The target was the bacterial outer membrane porin F, or possibly a single domain of it, and the binder was a 72-residue helical minibinder.

Target sequence: MAEDLARFGRTRVYGINFDTDSAVIRAESKAVLDRIVTLLKADGSLKITVEGHTDNTGSLARNKALSQERADAVKAYLVKGGVDGARLRSVGYGSEKPVGNNGTAAGRAQNRRVELAKS

Starting binder sequence: SLSYYAENFLPDDETNEEIKKEFEQYMKKAKQGLGPFSLEEADKYEKQYFEYLDNGEYGKAIVLYIQMLKKQ

Predicted complex (target, then binder):
């Protein structure tokens, strides 16, 4: 995570799970989210955009809105954990930036993700 | 990158079940000679996939399947 941010300016975060068609963060996501809080507290110079991404199931408009709401929920979690909100932005890309093949279940699982990008 | 994904991918139960069903359908076709792998290769990948599942290594199982899909 920290190594990818330093080398590539971004990292893919898996294991932030939401209820179906929802921005409610599931409890099993706490461990990964707390690691992000720790990372951001350890390096006060990092300014981060939280990016929400979906697979291509559903409408483009709904996926854009849902990914934005999910990115906002992750940002809110990080702020509650003590990260200065001025260091954080949140954006939803919906299904616009696939990283896996949407024609397969495995590829759709790759696309349903949060990314952290240096701002 | 795929190594990091395999270690850190924590899919929910619904995602795991969807992928497992698709993998099983893929393997049915592969055992019929439909696909890029010999029967011996297909058996090897099937055993490795389910070994990962039995060990709770769901991320590794999914990465293996993704790598197989790229060979098509």
């Amino acid at each position: 995570m920290a190594e990818d941010l330093a080398r590539f300016g971004r990292t893919r975060v898996y294991g932030i799970n939401f209820d179906t068609d929802s921005a409610v963060i599931r409890a099993e996501s706490k461990a990964v989210l707390d690691r992000i809080v720790t990372l951001l507290k350890a390096d006060g110079s990092l300014k981060i955009t939280v990016e929400g991404h979906t697979d291509n199931t559903g409408s483009l408009a709904r996926n854009k809105a849902l990914s934005q709401e999910r990115a906002d929920a992750v940002k809110a979690y990080l702020v509650k954990g003590g990260v200065d909100g001025a260091r954080l932005r949140s954006v939803g890309y919906g299904s616009e930036k696939p990283v896996g093949n949407n024609g397969t279940a495995a590829g759709r699982a790759q696309n349903r993700r949060v990314e952290l990008a240096k701002s | 990158s795929l190594s990091y994904y395999a270690e850190n991918f924590l899919p929910d139960d619904e995602t795991n079940e969807e992928i497992k069903k698709e993998f099983e359908q893929y393997m049915k076709k592969a055992k019929q000679g439909l696909g890029p792998f010999s029967l011996e290769e297909a058996d090897k990948y099937e055993k490795q996939y389910f070994e990962y599942l039995d060990n709770g290594e769901y991320g590794k199982a999914i990465v293996l399947y993704i790598q197989m899909l790229k060979k098509q």

The site on the target comprised a helical stretch from Ala105 to Gln110, the flanking loop residues Thr104 and Arg112, and a strand and loop running from Arg10 to Thr20, with Asp4 nearby. All structures, and all gains, losses and neutral effects described here, were computational estimates rather than measurements. Mutated residues always belong to the binder and their contact partners to the target. Each mutant was built on, and compared with, the best design so far.

The first mutant was Tyr4→Arg + Tyr5→Ile + Glu22→Gln. In helix 1, Tyr4 had grazed the target's Met1, Asp4 and Arg12, and Tyr5 had rested against Tyr14 and Gln110. Glu22, in helix 2, had lain against Thr104 and Ala105 and hydrogen-bonded to the Ala105 backbone. In terms of predicted binding, the mutant was far inferior to the starting design, which was kept. It could not be placed reliably on the target. Loss of the Tyr5 ring or the Glu22 charge may have contributed, but neither was tested alone.

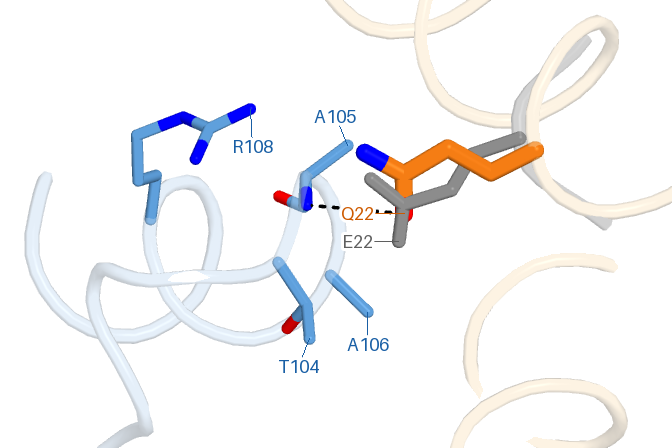
Glu22→Gln beside target Thr104, Ala105, Ala106 and Arg108, with the old side chain gray, the new one orange and target residues blue. Here and below, any dashes link polar atoms that lie close in one sampled model; a bond that most other predictions lack is treated as absent in the text.

In Tyr4→Lys + Ala6→Glu + Ile66→Leu, the lightly engaged Tyr4 was replaced along with Ala6, which had no persistent contact, and Ile66 of helix 4, which had leaned on target Ala106 and Gln110. Modelled recognition of the target improved, and this mutant became the best design so far. Lys4 formed a salt bridge with the target's Asp4, Leu66 kept the isoleucine's partners, and Glu6 made no stable contact. The new charge pair was a plausible source of the gain, although the mutations were not separated.

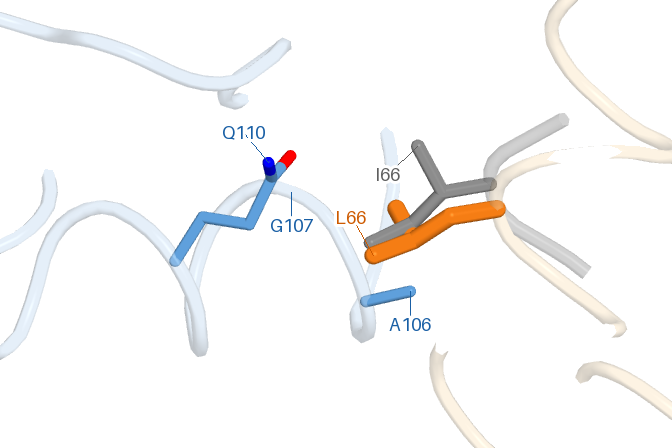
Ile66→Leu with target Ala106, Gly107 and Gln110.

Next came Asn8→Gln + Leu10→Arg + Glu22→Met. Asn8, in helix 1, had brushed target Tyr14. Leu10, in the following loop, had covered Gly15 and made a backbone hydrogen bond to Asn17, while Glu22 had held Thr104 and Ala105. According to the model, these mutations likely diminished binding greatly, and they were dropped. No dependable complex emerged. Methionine could not reproduce the glutamate's hydrogen bond, which offered one possible explanation.

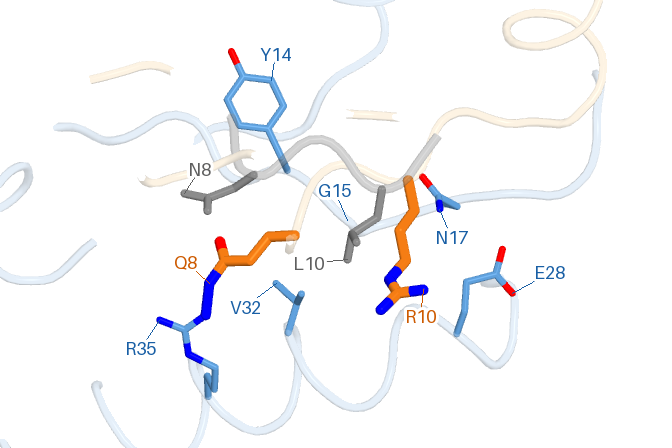
Leu10→Arg and Asn8→Gln near target Tyr14, Gly15, Asn17 and Arg35.

Tyr5→Leu + Phe9→Gln + Glu22→Val altered Glu22 at the target helix together with two aromatic residues: Tyr5, by then against Arg12 and Tyr14, and the loop residue Phe9, also against Tyr14. With these mutations, computed binding went down sharply, and they were not retained. The binder's position became uncertain, perhaps because both rings around target Tyr14 and the polar anchor at Ala105 were removed at once.

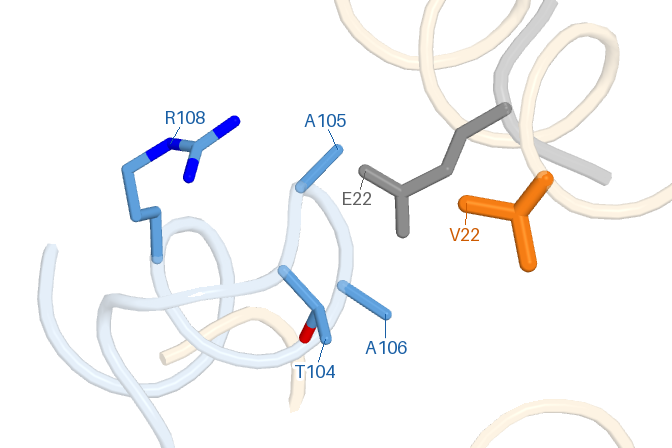
Glu22→Val, superposed on the earlier design's pose, with target Thr104, Ala105, Ala106 and Arg108.

The single mutation Leu66→Gln replaced a side chain that had sat against target Ala106 and Gln110. It was classified as strongly affinity-reducing in the prediction, and Leu66 stayed. The model found no convincing binding mode. Since isoleucine and leucine had both been accommodated, the position probably needed a nonpolar side chain, as an amide would give up water without finding a partner on the alanine methyl group.

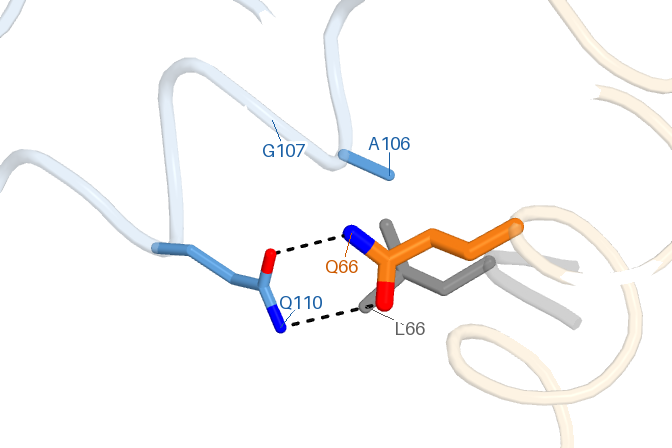
Leu66→Gln with target Ala106, Gly107 and Gln110.

Ile19→Glu changed a helix 2 residue that had contacted target Ala105 and Ala106. This presumably made the binder far inferior to the best design so far in binding the target, and it was rejected. No reliable docked structure was obtained. The likely cause was a carboxylate forced against two alanine side chains, which could neither balance its charge nor hydrogen-bond to it.

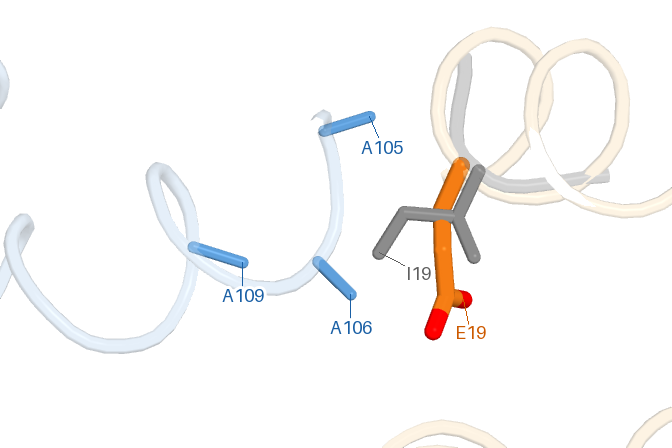
Ile19→Glu, overlaid on the earlier design's pose, with target Ala105, Ala106 and Ala109.

Leu10→Thr shortened the loop residue that had lain over target Gly15 and bonded through its backbone to Asn17. Predicted recognition was about equal to that of the best design so far, so leucine was retained. Thr10 kept the backbone hydrogen bond but lost the Gly15 contact, suggesting that the leucine side chain added little.

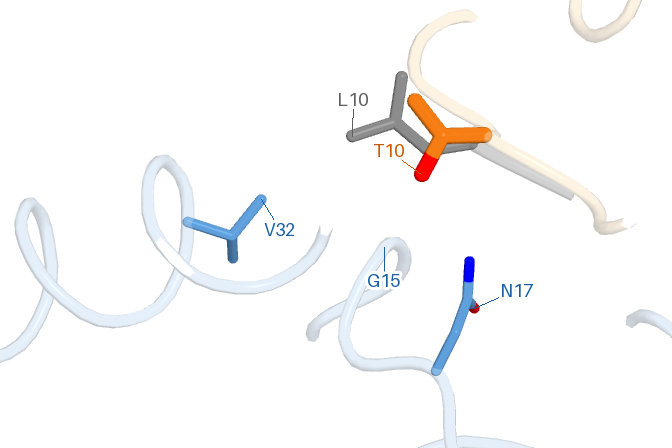
Leu10→Thr with target Gly15, Asn17 and Val32.

Leu10→Ala trimmed the same neighbor of Gly15 and Asn17 to a methyl group. The model indicated that this likely had little effect on binding, and it was not adopted. Ala10 only skimmed those two target residues, so even a steady backbone hydrogen bond appeared dispensable here.

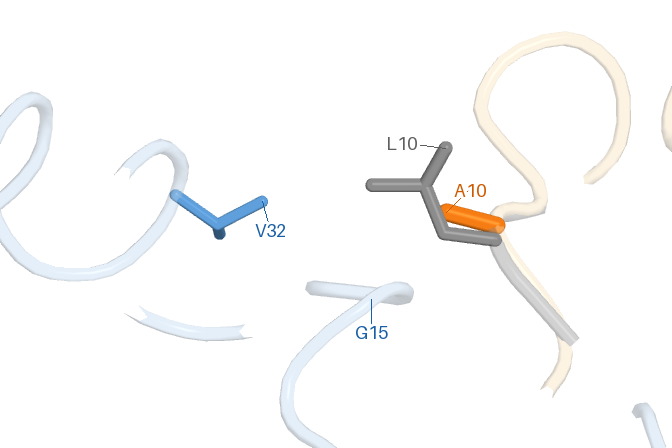
Leu10→Ala with target Gly15 and Val32.

Tyr5→Phe + Phe9→Leu + Leu10→Ala combined that truncation with mutations at Tyr5, which had contacted target Arg12 and Tyr14, and Phe9, which had contacted Tyr14. Computed binding went down, and the mutant was set aside. Phe5 kept only a glancing contact with Arg12, Leu9 still reached Tyr14, and Ala10 had no lasting partner. Because Leu10→Ala alone had been neutral, the loss probably involved position 5 or 9. The tyrosine hydroxyl may have helped to seat its ring.

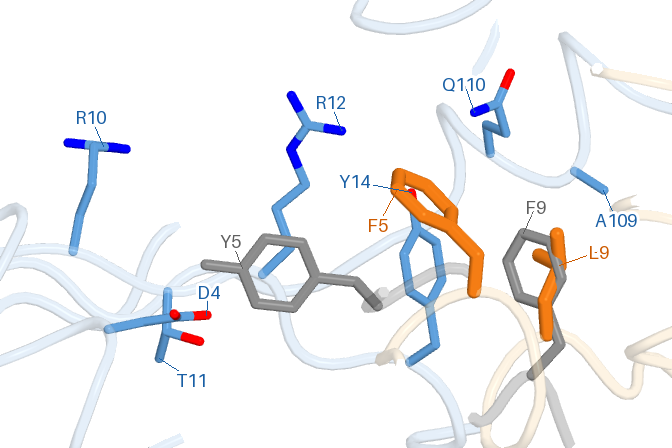
Tyr5→Phe and Phe9→Leu among target Asp4, Arg12, Tyr14, Ala109 and Gln110.

Tyr5→Phe + Leu10→Asn + Leu69→Val again altered the residues facing target Arg12, Tyr14, Gly15 and Asn17, and also Leu69 of helix 4, which had rested on Thr104. The computed classification was strongly affinity-reducing, and none of the mutations was kept. The complex could not be modelled with confidence. The shorter valine may have fallen short of Thr104, compounding any cost of losing the Tyr5 hydroxyl.

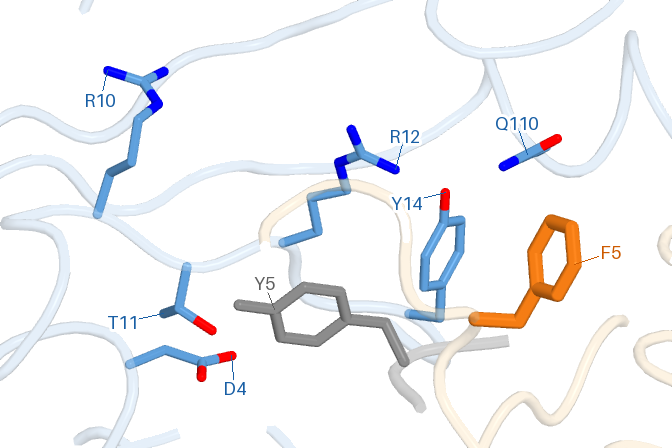
Tyr5→Phe with target Asp4, Thr11, Arg12, Tyr14 and Gln110.

In Asp12→Leu + Glu22→Asp + Ile62→Phe, the loop residue Asp12 had only grazed target Asn17, and Ile62 of helix 4 had only grazed Ala106, whereas Glu22 had been anchored at Thr104 and Ala105. For predicted binding, the mutant was far inferior to the best design so far and was discarded. Leu12 gained packing against Asn17 and Arg26, and Phe62 against Ala106, Ala109 and Gln110. Asp22 still touched Ala105 but lost both Thr104 and the backbone hydrogen bond. A carboxylate one methylene shorter apparently could not reach, which may have outweighed the added packing.

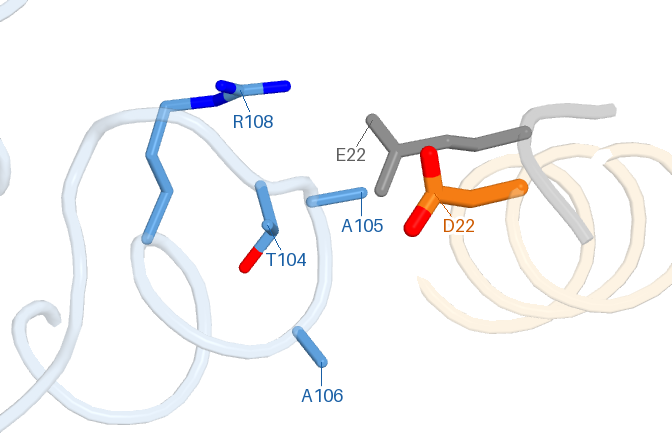
Glu22→Asp with target Thr104, Ala105, Ala106 and Arg108.

Glu18→Phe + Ile19→Leu + Leu66→His involved three residues facing the target helix. Glu18, in helix 2, had touched Ala105 and formed a salt bridge with Arg108, Ile19 had covered Ala105 and Ala106, and Leu66 had met Ala106 and Gln110. Modelled recognition was much poorer, and the mutant was abandoned. Its placement was unresolved. Phenylalanine could not keep the salt bridge, and histidine, like glutamine earlier, brought polarity to position 66, so either could have been responsible.

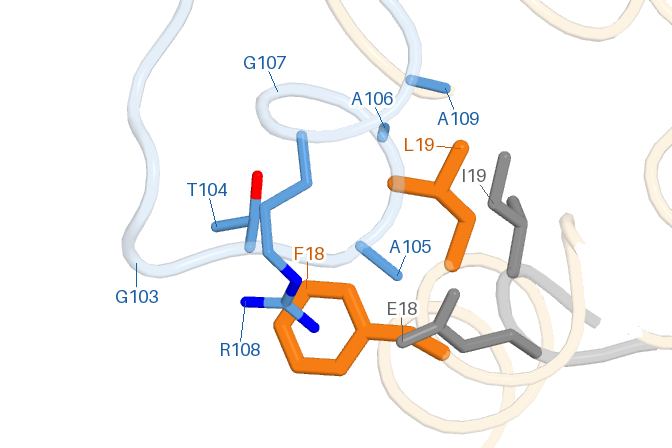
Glu18→Phe and Ile19→Leu, superposed on the earlier design's pose, beside target residues Gly103 to Ala109.

Leu2→Lys + Glu22→Ser + Leu69→Tyr changed Leu2, near the N terminus and in slight contact with target Gln110, and both residues that had rested on Thr104. The model suggested that this likely diminished binding severely, and it was not carried forward. No trustworthy arrangement was found. Serine was probably too short to reach the Ala105 backbone, and tyrosine may have crowded Thr104.

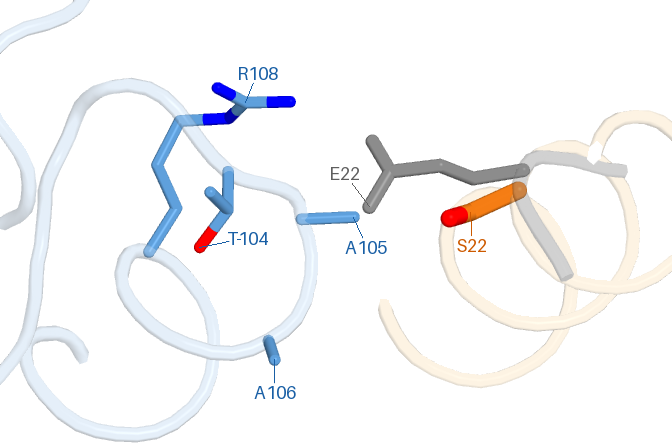
Glu22→Ser with target Thr104, Ala105, Ala106 and Arg108.

In Ala42→Ile + Ile62→Phe + Lys70→Gln, neither Ala42 of helix 3 nor Lys70 of helix 4 had touched the target consistently, and Ile62 had just reached Ala106. Predicted binding went up substantially, and this mutant became the best design so far. Phe62 spread across target Ala106, Ala109 and Gln110, while Ile42 and Gln70 stayed out of contact. The ring plausibly filled space left open over the small alanines, though indirect effects of the other mutations could not be excluded. Its earlier appearance in an unfavorable mutant suggested that the accompanying Asp12→Leu or Glu22→Asp had been costly.

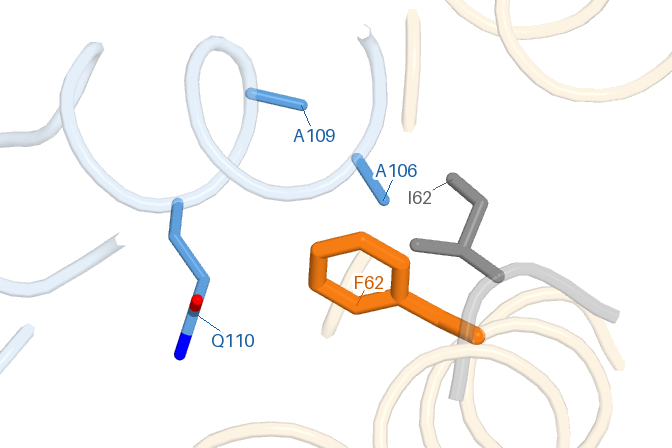
Ile62→Phe with target Ala106, Ala109 and Gln110.

Asp12→Arg + Ile19→Phe + Glu22→Arg replaced Asp12, marginally in contact with target Asn17, and the helix 2 pair that had covered Thr104, Ala105 and Ala106. The mutant was classified by the model as strongly affinity-reducing and was dropped. It adopted no well-defined position. Phenylalanine may have been too large at position 19, and arginine put positive charge at the start of the target helix, where exposed backbone amides generally favor an anion.

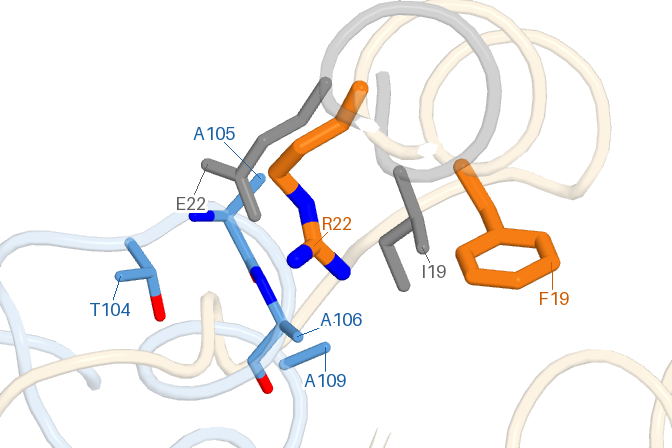
Glu22→Arg and Ile19→Phe, overlaid on the earlier design's pose, with target Thr104, Ala105, Ala106 and Ala109.

Pro11→Glu altered a loop residue that had made only passing contact with target Asn17. The mutation presumably left the binder far inferior to the best design so far at binding the target, so proline was kept. Glu11 formed a salt bridge with Arg112 and Leu10 regained contact with Gly15, but the binder's Thr15 lost its hydrogen bond to Arg112. The new charge pair thus seemed to displace an existing interaction, and removing proline may also have loosened the loop.

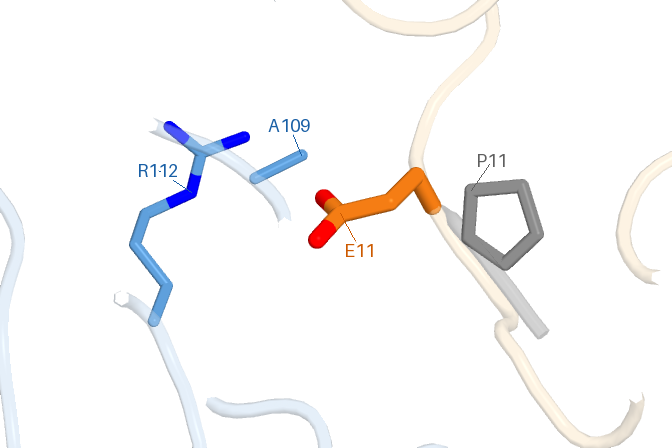
Pro11→Glu with target Ala109 and Arg112.

Ser38→Thr added a methyl group to a loop residue with no sustained target contact. Predicted recognition improved over the best design so far, and the mutation was kept. Thr38 also stayed clear of the target, so the contacts did not explain the gain.

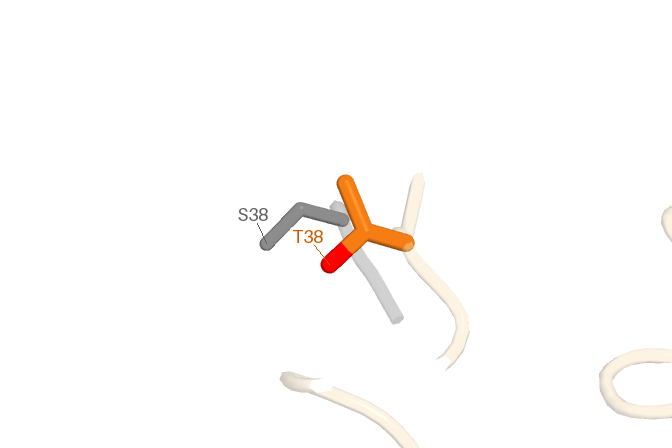
Ser38→Thr, with no target residue close enough to be drawn.

The best design overall carried Tyr4→Lys + Ala6→Glu + Ser38→Thr + Ala42→Ile + Ile62→Phe + Ile66→Leu + Lys70→Gln. It was predicted to bind far better than the starting design, with a confidently modelled interface.

Final binder sequence: SLSKYEENFLPDDETNEEIKKEFEQYMKKAKQGLGPFTLEEIDKYEKQYFEYLDNGEYGKAFVLYLQMLQKQ

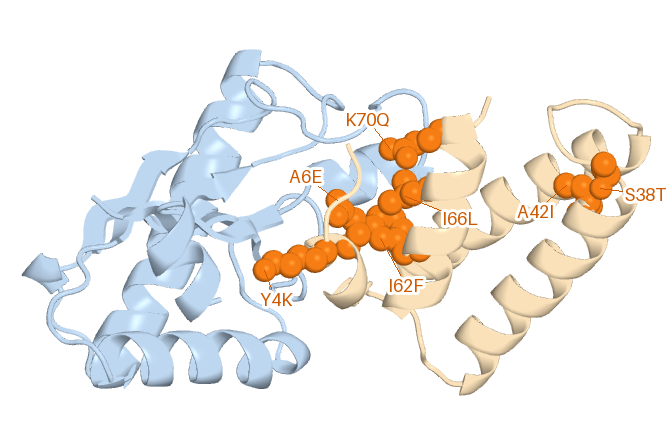
The final complex, with the target pale blue, the binder pale orange and side chains that differ from the start as orange spheres.

In this complex, Glu6 formed a salt bridge with target Arg12 and a hydrogen bond to Gln110, neither of which had been evident when it was introduced. Tyr5 hydrogen-bonded to target Asp4 and lay against Thr11, Arg12 and Tyr14. Phe9 rested on target Ala109, and Glu14 hydrogen-bonded to Thr20.

Overall, the predictions favored nonpolar cover for the target's alanine-rich helix and adjacent Thr104, supplied by binder Ile19, Phe62, Tyr65, Leu66 and Leu69. Around this core they favored polar partners of matching charge and reach: Glu22 for the Ala105 backbone, Glu18 for Arg108, Thr15 for Arg112, Lys4 for Asp4 and Glu6 for Arg12, with Tyr5 and Phe9 kept aromatic. Position 10 tolerated smaller side chains. The clearest changes to avoid were charge at position 19, a polar residue at position 66 and glutamate in place of Pro11. Every mutant lacking Glu22 was also predicted to bind far worse, although that residue was never changed alone.